Scientist: The target, a D-alanyl carrier protein from Lachnospiraceae, poses a mixed chemical problem: its leucines and methionines sit among acidic side chains, so an antibody Fv must cover greasy surface while accommodating negative charge.

The target is: MKEDILEILAELCEDEVVKEEEDVELFESGLLDSMAYLELLMEIETRLGITISPSEVSKDDINTPAKFVEFVMNKA

The starting Fv is: VH: EVQLVESGGGLVQPGGSLRLSCAASGFDINKDIIHWVRQAPGKGLEWVAYILGLPRFTDYADSVKGRFTISADTSKNTAYLQMNSLRAEDTAVYYCARLGPPLRRRSNEPYYYWGQGTLVTVSS VL: DIQMTQSPSSLSASVGDRVTITCRASQDISDALAWYQQKPGKAPKLLIYSASDLASGVPSRFSGSGSGTDFTLTISSLQPEDFATYYCQQYMQLPLTFGQGTKVEIK

A model of the two together, with the target as the first chain:
Amino acid sequence: MKEDILEILAELCEDEVVKEEEDVELFESGLLDSMAYLELLMEIETRLGITISPSEVSKDDINTPAKFVEFVMNKA
Amino acid sequence: EVQLVESGGGLVQPGGSLRLSCAASGFDINKDIIHWVRQAPGKGLEWVAYILGLPRFTDYADSVKGRFTISADTSKNTAYLQMNSLRAEDTAVYYCARLGPPLRRRSNEPYYYWGQGTLVTVSS
Amino acid sequence: DIQMTQSPSSLSASVGDRVTITCRASQDISDALAWYQQKPGKAPKLLIYSASDLASGVPSRFSGSGSGTDFTLTISSLQPEDFATYYCQQYMQLPLTFGQGTKVEIK
Repeated sequence: MKEDILEILAELCEDEVVKEEEDVELFESGLLDSMAYLELLMEIETRLGITISPSEVSKDDINTPAKFVEFVMNKA
Repeated sequence: EVQLVESGGGLVQPGGSLRLSCAASGFDINKDIIHWVRQAPGKGLEWVAYILGLPRFTDYADSVKGRFTISADTSKNTAYLQMNSLRAEDTAVYYCARLGPPLRRRSNEPYYYWGQGTLVTVSS
Repeated sequence: DIQMTQSPSSLSASVGDRVTITCRASQDISDALAWYQQKPGKAPKLLIYSASDLASGVPSRFSGSGSGTDFTLTISSLQPEDFATYYCQQYMQLPLTFGQGTKVEIK
């Protein structure tokens, strides 16, 4: 589960750093943008069957790989 | 071949309603994000709304929130923009579009597509 | 909301000229910027994405540069089919926002 979430995140960020640096800031660093984030949520639903509403999450709650993984796993 | 075709534009009085359609072909709207973008005559582009195919969610620009509703019918591969309580400032050409950069780890197929647009005129 | 400001609002140029259009974001958008070309009566056409990546089928005379807040679209040798209006668009955050446009006219 965690490894699958990180793989999807790395694909959308187009950078493997998210698998290595669990505290890297995803939006301020430019690793994610709003379009990539929407695609990330689509991939999480498609590949993992986990539904996340774009409006239920603030950036502060998911702005690092560690926080994003924790959020997705709590929704599972 | 990817194609987006808008329809349903026309003349409507202030306070009226209109429903636009965005018929998609060459891809499954349930696996994509459809945006509506409008352009007032002689003006620039303004983002209006998106619908996320799966999971099915929507969001809107503040200028239309509460008045416009975006939806989809997957059996027809078509998105809709229901526009209620129309105002003169809603007069524009309305485009549906796939927006977003290609991702290195996904297909290199281009996914930036715009329809031809449909004109909505809100006038007495 | 992120405001996108283009400069100039319009310009006149001759075929063969080098044309430069700038776009400034009100806050850091990294490289989450697209450039579009729009001709009268037509939908916008993507030229550049991720600030500098050329879209498929777009001539190599078009190029983009920049990161953060300051971005540039360059046409190295203007052709007759390049007379159009050009828009930048940020996609770092919602709402998606566009510059006001730059109209490129024949001199």

Colleague: Every structure here is modelled, and every binding outcome is a prediction rather than a measurement. H: and L: mark the binder's heavy and light chains, numbered sequentially along each; target residues carry no prefix.

Scientist: In CDR-H2, H:Leu54 rests against Glu45. What happens to binding with H:Leu54Phe?

Colleague: It is predicted to deteriorate sharply. No reliable bound arrangement emerges, so contacts cannot explain the loss. The larger, rigid ring may not fit where leucine does.

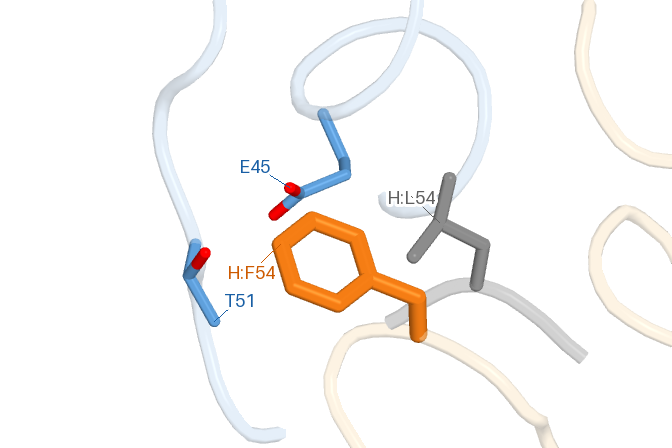
H:Leu54Phe is overlaid on the earlier pose, with the old side chain gray, the new one orange, and target residues Glu45 and Thr51 blue. Dashes in these pictures mark polar contacts in a single prediction; only those that persist from model to model count as bonds in the text.

Scientist: In CDR-L1, L:Ser30 only grazes Ser29 and Gly30. If L:Ser30Val were built, would it beat the running best?

Colleague: Most likely, yes, and the swap is carried forward. Valine settles against both residues, suggesting that its branched side chain fills space serine leaves open. Elsewhere, H:Pro55 trades contact with Thr51 for Met42.

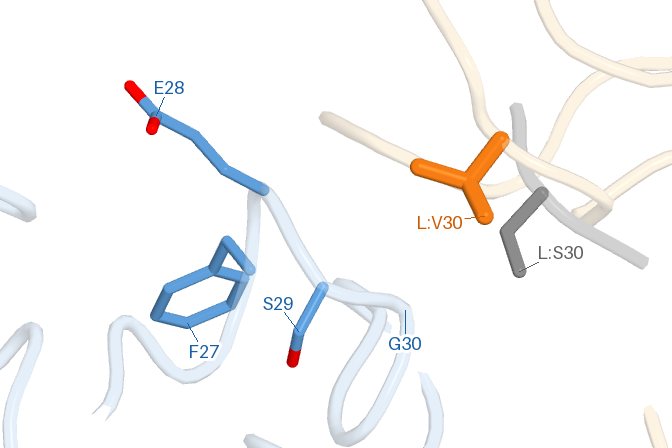
L:Ser30Val is shown beside Glu28, Ser29 and Gly30.

Scientist: H:Phe57 lies along the target loop from Thr51 to Pro54, while L:Leu94 in CDR-L3 brushes Ser34 and Met35. Is H:Phe57Gln/L:Leu94Phe a downgrade?

Colleague: Yes, a predicted downgrade. Glutamine hydrogen-bonds to Ser53 and Ser55 and keeps Pro54, but gives up Thr51 and Ile52. The new phenylalanine meets Ser34 and Leu38, while H:Pro55 shifts off Met42 and Glu45, and L:Tyr91 loses a hydrogen bond to Ser34. Polar contacts may poorly replace a broad aromatic face, though either swap could be responsible.

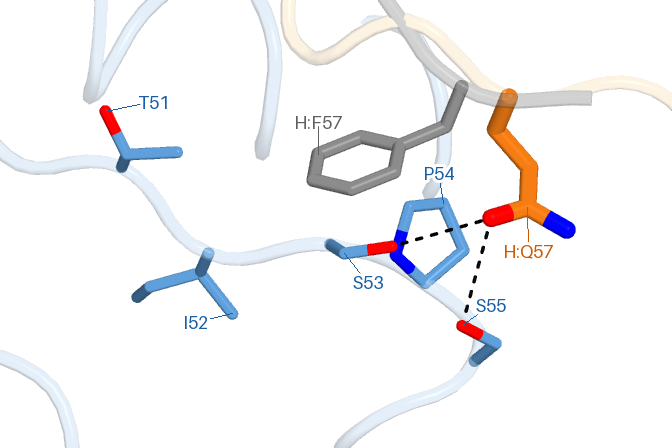
H:Phe57Gln is shown along the target stretch from Thr51 to Ser55.

Scientist: H:Ile33 in CDR-H1 touches Leu38 and Met42, and H:Arg104 in CDR-H3 forms a salt bridge with Glu14. L:Tyr91 contacts Asp33 and Met35, its backbone hydrogen-bonding to Ser34. How does binding respond to H:Ile33Thr/H:Arg104Gly/L:Tyr91Trp?

Colleague: It is expected to weaken greatly, and no convincing complex forms in the model. Reduced hydrophobic cover, a lost charge pair and crowding by tryptophan are all plausible causes that this candidate cannot separate.

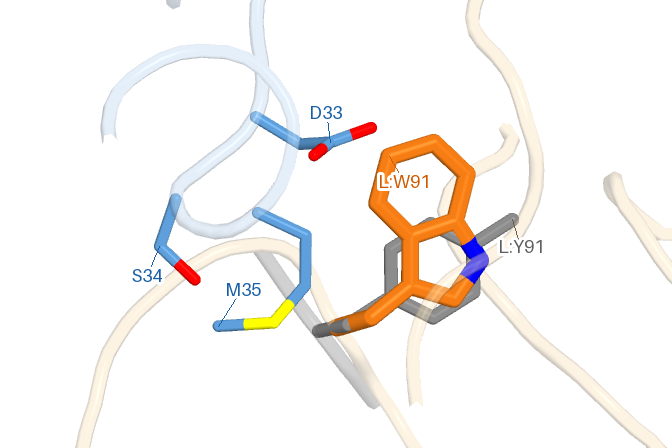
L:Tyr91Trp is overlaid on the earlier pose near Asp33, Ser34 and Met35.

Scientist: L:Leu96 shares Met35 with that same tyrosine. Would L:Tyr91Glu/L:Leu96Tyr outdo the running best?

Colleague: Probably not; it would fall far short, with its placement on the target unresolved. Glutamate may be repelled by Asp33, and the bulkier tyrosine may crowd Met35.

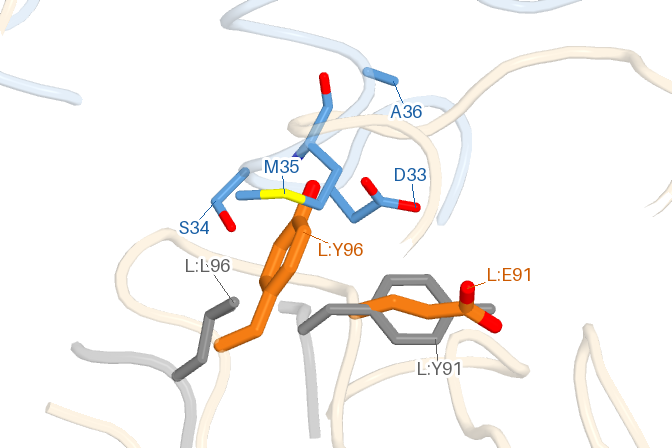
L:Tyr91Glu/L:Leu96Tyr is overlaid on the earlier pose beside Asp33 through Ala36.

Scientist: H:Leu52 covers Leu38 and Met42, whereas H:Pro102 in CDR-H3 has no steady partner. Should H:Leu52Pro/H:Pro102Gly count as a step down?

Colleague: Yes, a large one in the predictions, with no dependable pose. Proline could remove hydrophobic cover and distort CDR-H2, while glycine could loosen CDR-H3.

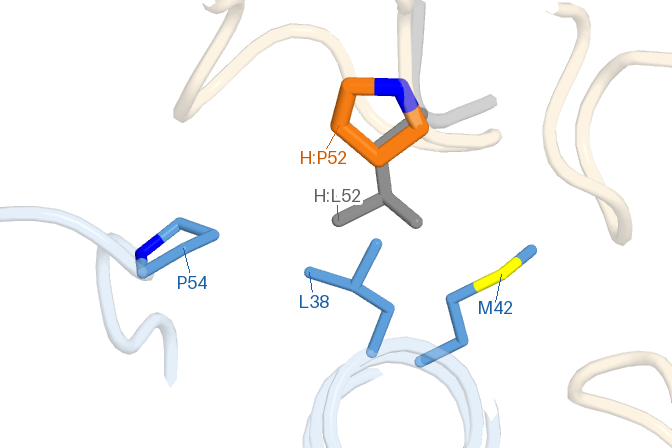
H:Leu52Pro is overlaid on the earlier pose near Leu38, Met42 and Pro54.

Scientist: What happens if only that unengaged proline changes, as H:Pro102Arg?

Colleague: Predicted binding stays level, so the running best stands. Arginine only skims Glu14. Its charge suits an acidic surface, but such a glancing approach apparently adds little.

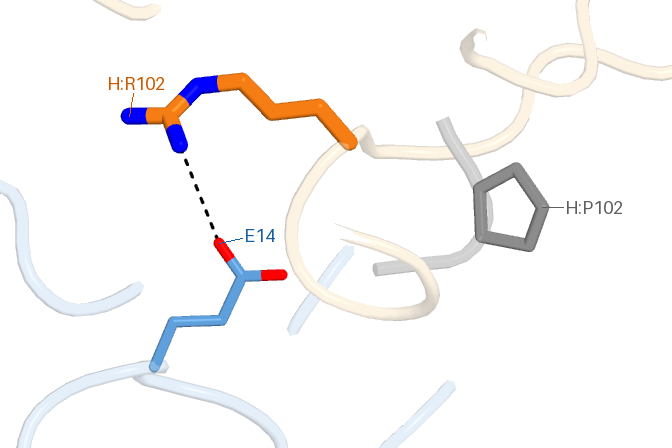
H:Pro102Arg is shown near Glu14, with the old binder overlaid on the new pose.

Scientist: H:Ile33 sits on Leu38 and Met42, and L:Leu94 lightly touches Ser34 and Met35. Would H:Ile33Arg/L:Leu94Lys beat the running best?

Colleague: Probably not; it would trail badly, and the model finds no trustworthy fit. Although the target is acidic, both charges would land near hydrophobic side chains, where shedding water is likely to be costly.

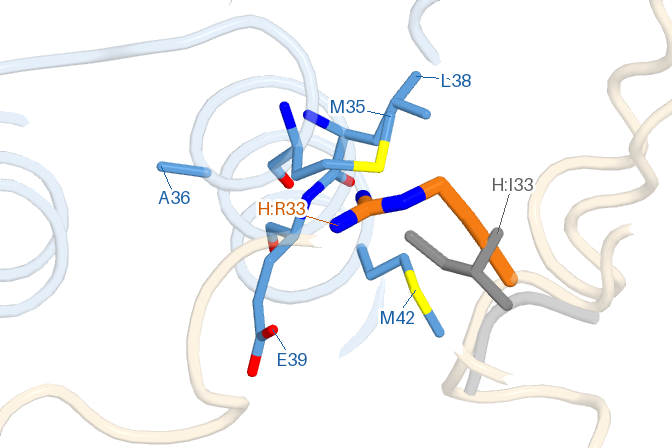
H:Ile33Arg is overlaid on the earlier pose near Met35, Leu38, Glu39 and Met42.

Scientist: H:Lys31 just reaches Met42, H:Pro102 lacks a stable contact, and L:Gln93 grazes Ser34 and Lys59. Is H:Lys31Arg/H:Pro102Arg/L:Gln93Asp a downgrade?

Colleague: No, a predicted upgrade, and all three swaps enter the running best. H:Arg102 now hydrogen-bonds to the backbone of Gly30 and Leu31 and lies against Leu31 and Ala36. L:Asp93 forms a salt bridge with Lys59, H:Arg31 remains marginal, and L:Val30 loses Ser29. Since H:Pro102Arg alone is neutral, the gain seems to need at least one companion swap, perhaps to help seat the arginine.

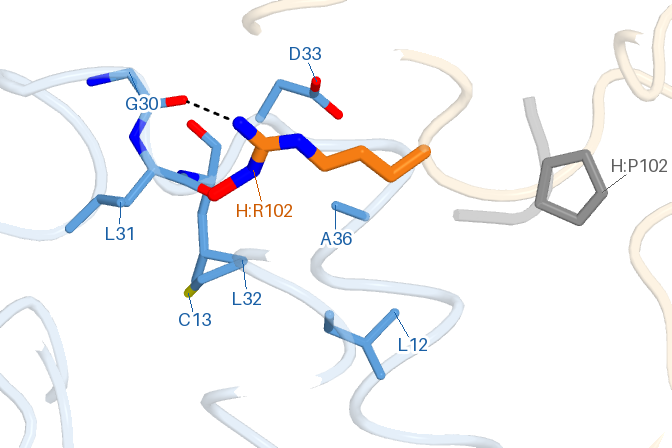
H:Pro102Arg is shown near Gly30, Leu31 and Ala36, with the old binder overlaid on the new pose.

Scientist: L:Val30 still touches Gly30. L:Met92 leans on Asp33, its backbone hydrogen-bonding to Ser34 and Lys59. What does L:Val30Lys/L:Met92Gln do to binding?

Colleague: It is expected to deteriorate. Lysine keeps Gly30 and adds a salt bridge to Glu28, while glutamine holds Ser34 but loses Asp33 and Lys59. A charge pair at the rim, competing with water, may be worth less than the packing these swaps disturb.

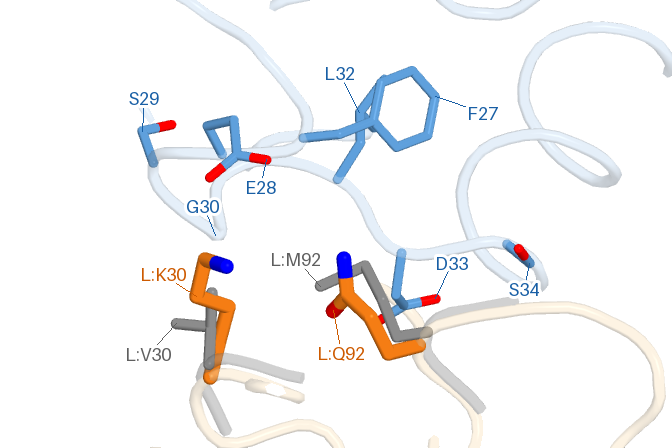
L:Val30Lys/L:Met92Gln is shown with Glu28, Gly30, Asp33 and Ser34.

Scientist: H:Pro55 nestles among Met42, Glu45 and Thr51. Would H:Pro55Ala come out ahead?

Colleague: Probably not; it would fall short. Alanine scarcely reaches Glu45 and Thr51, and neighbouring H:Leu54 loses Glu45, although H:Leu52 picks up Pro54. The proline ring likely supplies both contact surface and a favourable loop shape.

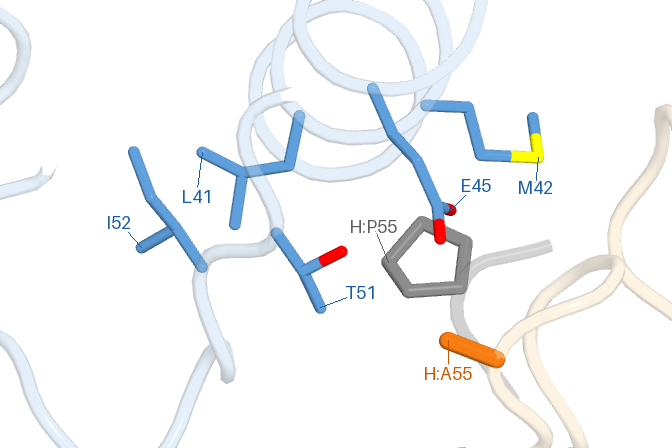
H:Pro55Ala is shown among Met42, Glu45 and Thr51.

Scientist: H:Leu54 touches Glu45, H:Arg102 engages Gly30, Leu31 and Ala36, and L:Tyr91 spans Asp33 to Met35. Should we consider H:Leu54Ile/H:Arg102Asn/L:Tyr91Asp a downgrade?

Colleague: Yes, as computed. Isoleucine retains Glu45, and H:Pro101 gains Ala36, but asparagine exchanges arginine's contacts for a hydrogen bond from its backbone to Asp33. L:Asp91 preserves tyrosine's contacts while bringing negative charge close to Asp33. That repulsion and the loss of arginine's reach are both reasonable suspects.

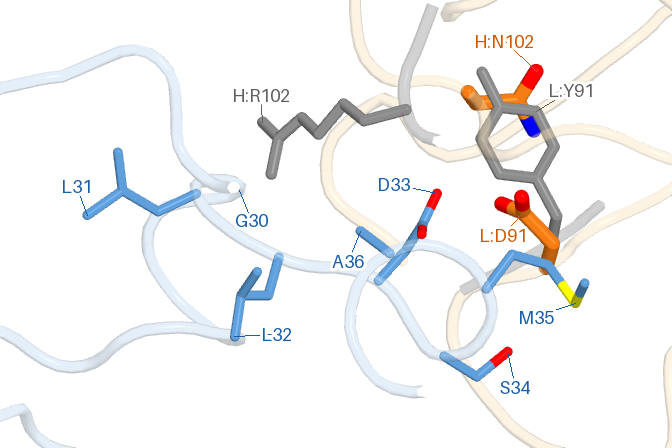
H:Arg102Asn/L:Tyr91Asp is shown beside Gly30 through Ala36.

Scientist: H:Pro101 rests on Glu39, and L:Asp31 makes no lasting target contact. What happens with H:Pro101Ser/L:Asp31Gly?

Colleague: Binding is predicted to improve, and both swaps are kept. Serine hydrogen-bonds to Glu39, H:Arg102 gains Glu14 and a hydrogen bond to the Leu12 backbone, and H:Leu103 meets Leu12. Glycine makes no steady contact. Serine may let CDR-H3 settle closer, but removing a negative charge from the binder could also help against this acidic target.

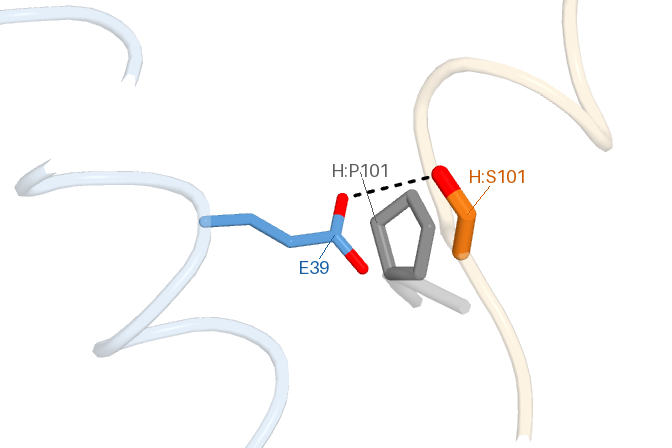
H:Pro101Ser is shown beside Glu39.

Scientist: H:Asn108 has no regular target partner, while L:Met92 still contacts Asp33, Ser34 and Lys59. Would H:Asn108Gly/L:Met92Gln beat the new running best?

Colleague: Probably not; they would be even, so neither swap is kept. Glycine stays unengaged. Glutamine retains backbone bonding to Ser34 and Lys59 and replaces packing on Asp33 with a hydrogen bond to the Phe27 backbone, perhaps an equal trade.

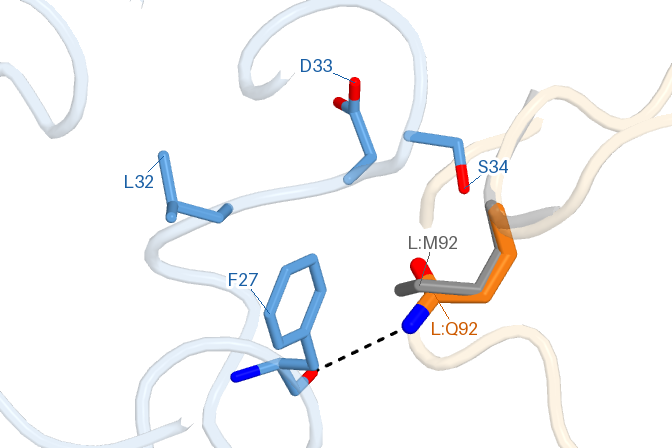
L:Met92Gln is shown with Phe27, Leu32, Asp33 and Ser34.

Scientist: Is L:Met92Gln alone, replacing that methionine against Asp33, a step backward?

Colleague: No, essentially a lateral move in the predictions, and it is not adopted. The same contacts appear, including the Phe27 bond. This casts suspicion on L:Val30Lys in the earlier pair, although the surrounding design has since changed.

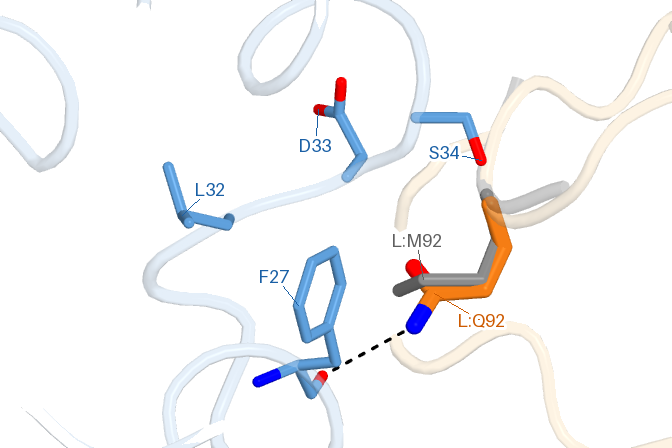
The lone L:Met92Gln swap is shown near Phe27, Asp33 and Ser34.

Scientist: L:Asp93 has its salt bridge with Lys59. How does binding fare with L:Asp93Tyr?

Colleague: It is expected to stay level, and aspartate remains. Tyrosine only brushes Ser34 and Lys59, while L:Leu94 closes onto Ser34. Either the salt bridge contributes little or the new packing compensates.

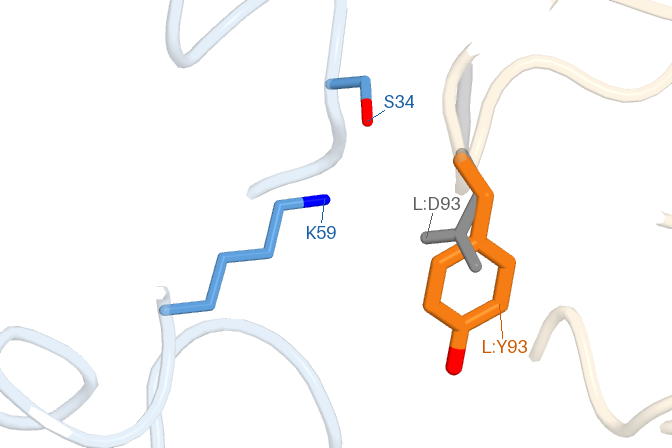
L:Asp93Tyr is shown with Ser34 and Lys59.

Scientist: In the running best, L:Leu94 makes only faint contact with Ser34 and Leu38. Is L:Leu94Ile predicted to bind better?

Colleague: No, the two are expected to tie, so leucine stays. Isoleucine merely grazes Ser34, and moving a branch on such a loosely engaged side chain seems to matter little.

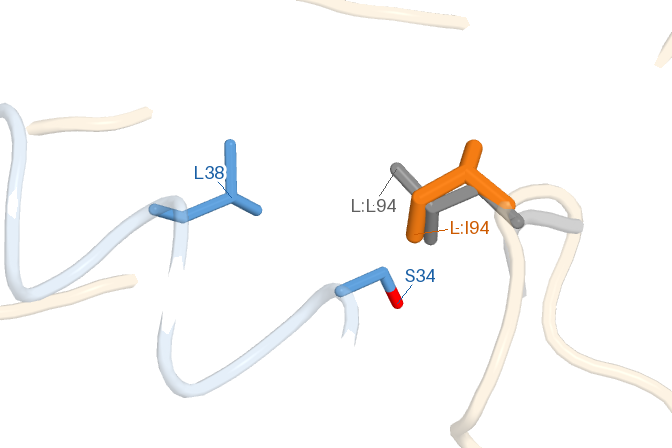
L:Leu94Ile is shown near Ser34 and Leu38.

Scientist: Which candidate is best overall?

Colleague: The one carrying H:Lys31Arg/H:Pro101Ser/H:Pro102Arg/L:Ser30Val/L:Asp31Gly/L:Gln93Asp. It is predicted to bind far better than the start, with a confidently modelled interface.

Its sequence is: VH: EVQLVESGGGLVQPGGSLRLSCAASGFDINRDIIHWVRQAPGKGLEWVAYILGLPRFTDYADSVKGRFTISADTSKNTAYLQMNSLRAEDTAVYYCARLGSRLRRRSNEPYYYWGQGTLVTVSS VL: DIQMTQSPSSLSASVGDRVTITCRASQDIVGALAWYQQKPGKAPKLLIYSASDLASGVPSRFSGSGSGTDFTLTISSLQPEDFATYYCQQYMDLPLTFGQGTKVEIK

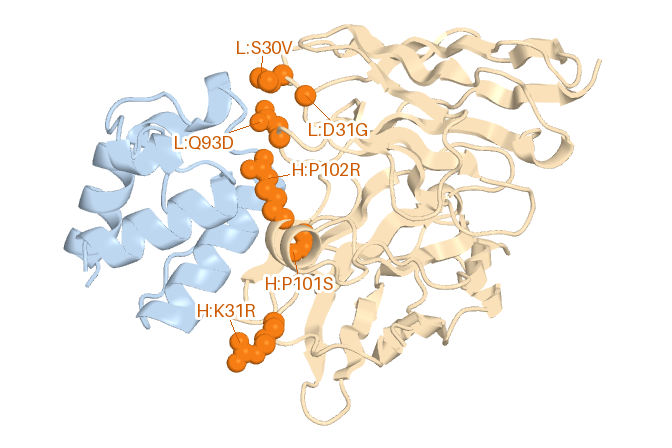
The whole final complex is shown with the target pale blue, the binder pale orange, and side chains that differ from the start as orange spheres.

Scientist: What does this target want from a binder?

Colleague: The predictions favor a hydrophobic centre: H:Ile33, H:Tyr50 and H:Leu52 over the Leu38 and Met42 patch, and L:Leu96 on Met35. Beside it, H:Leu54 and H:Pro55 fit against Glu45, and aromatic H:Phe57 covers the loop from Thr51 to Pro54. In the light chain, compact, nonpolar L:Val30 meets Gly30, while the backbones of L:Tyr91 and L:Met92 hold Ser34.

In CDR-H3 they favor hydrogen-bond donors and positive charges with specific partners: H:Ser101 with Glu39, H:Arg102 with the target backbone and Asp33, and H:Arg105 with Glu14. There is latitude for glutamine at L:92, tyrosine at L:93 or isoleucine at L:94.

They argue most directly against phenylalanine at H:54 and alanine at H:55. Less certainly, since the relevant swaps come in combinations, they discourage charges over the hydrophobic patch, proline at H:52, acids at L:91 beside Asp33, and giving up established packing for a new polar contact.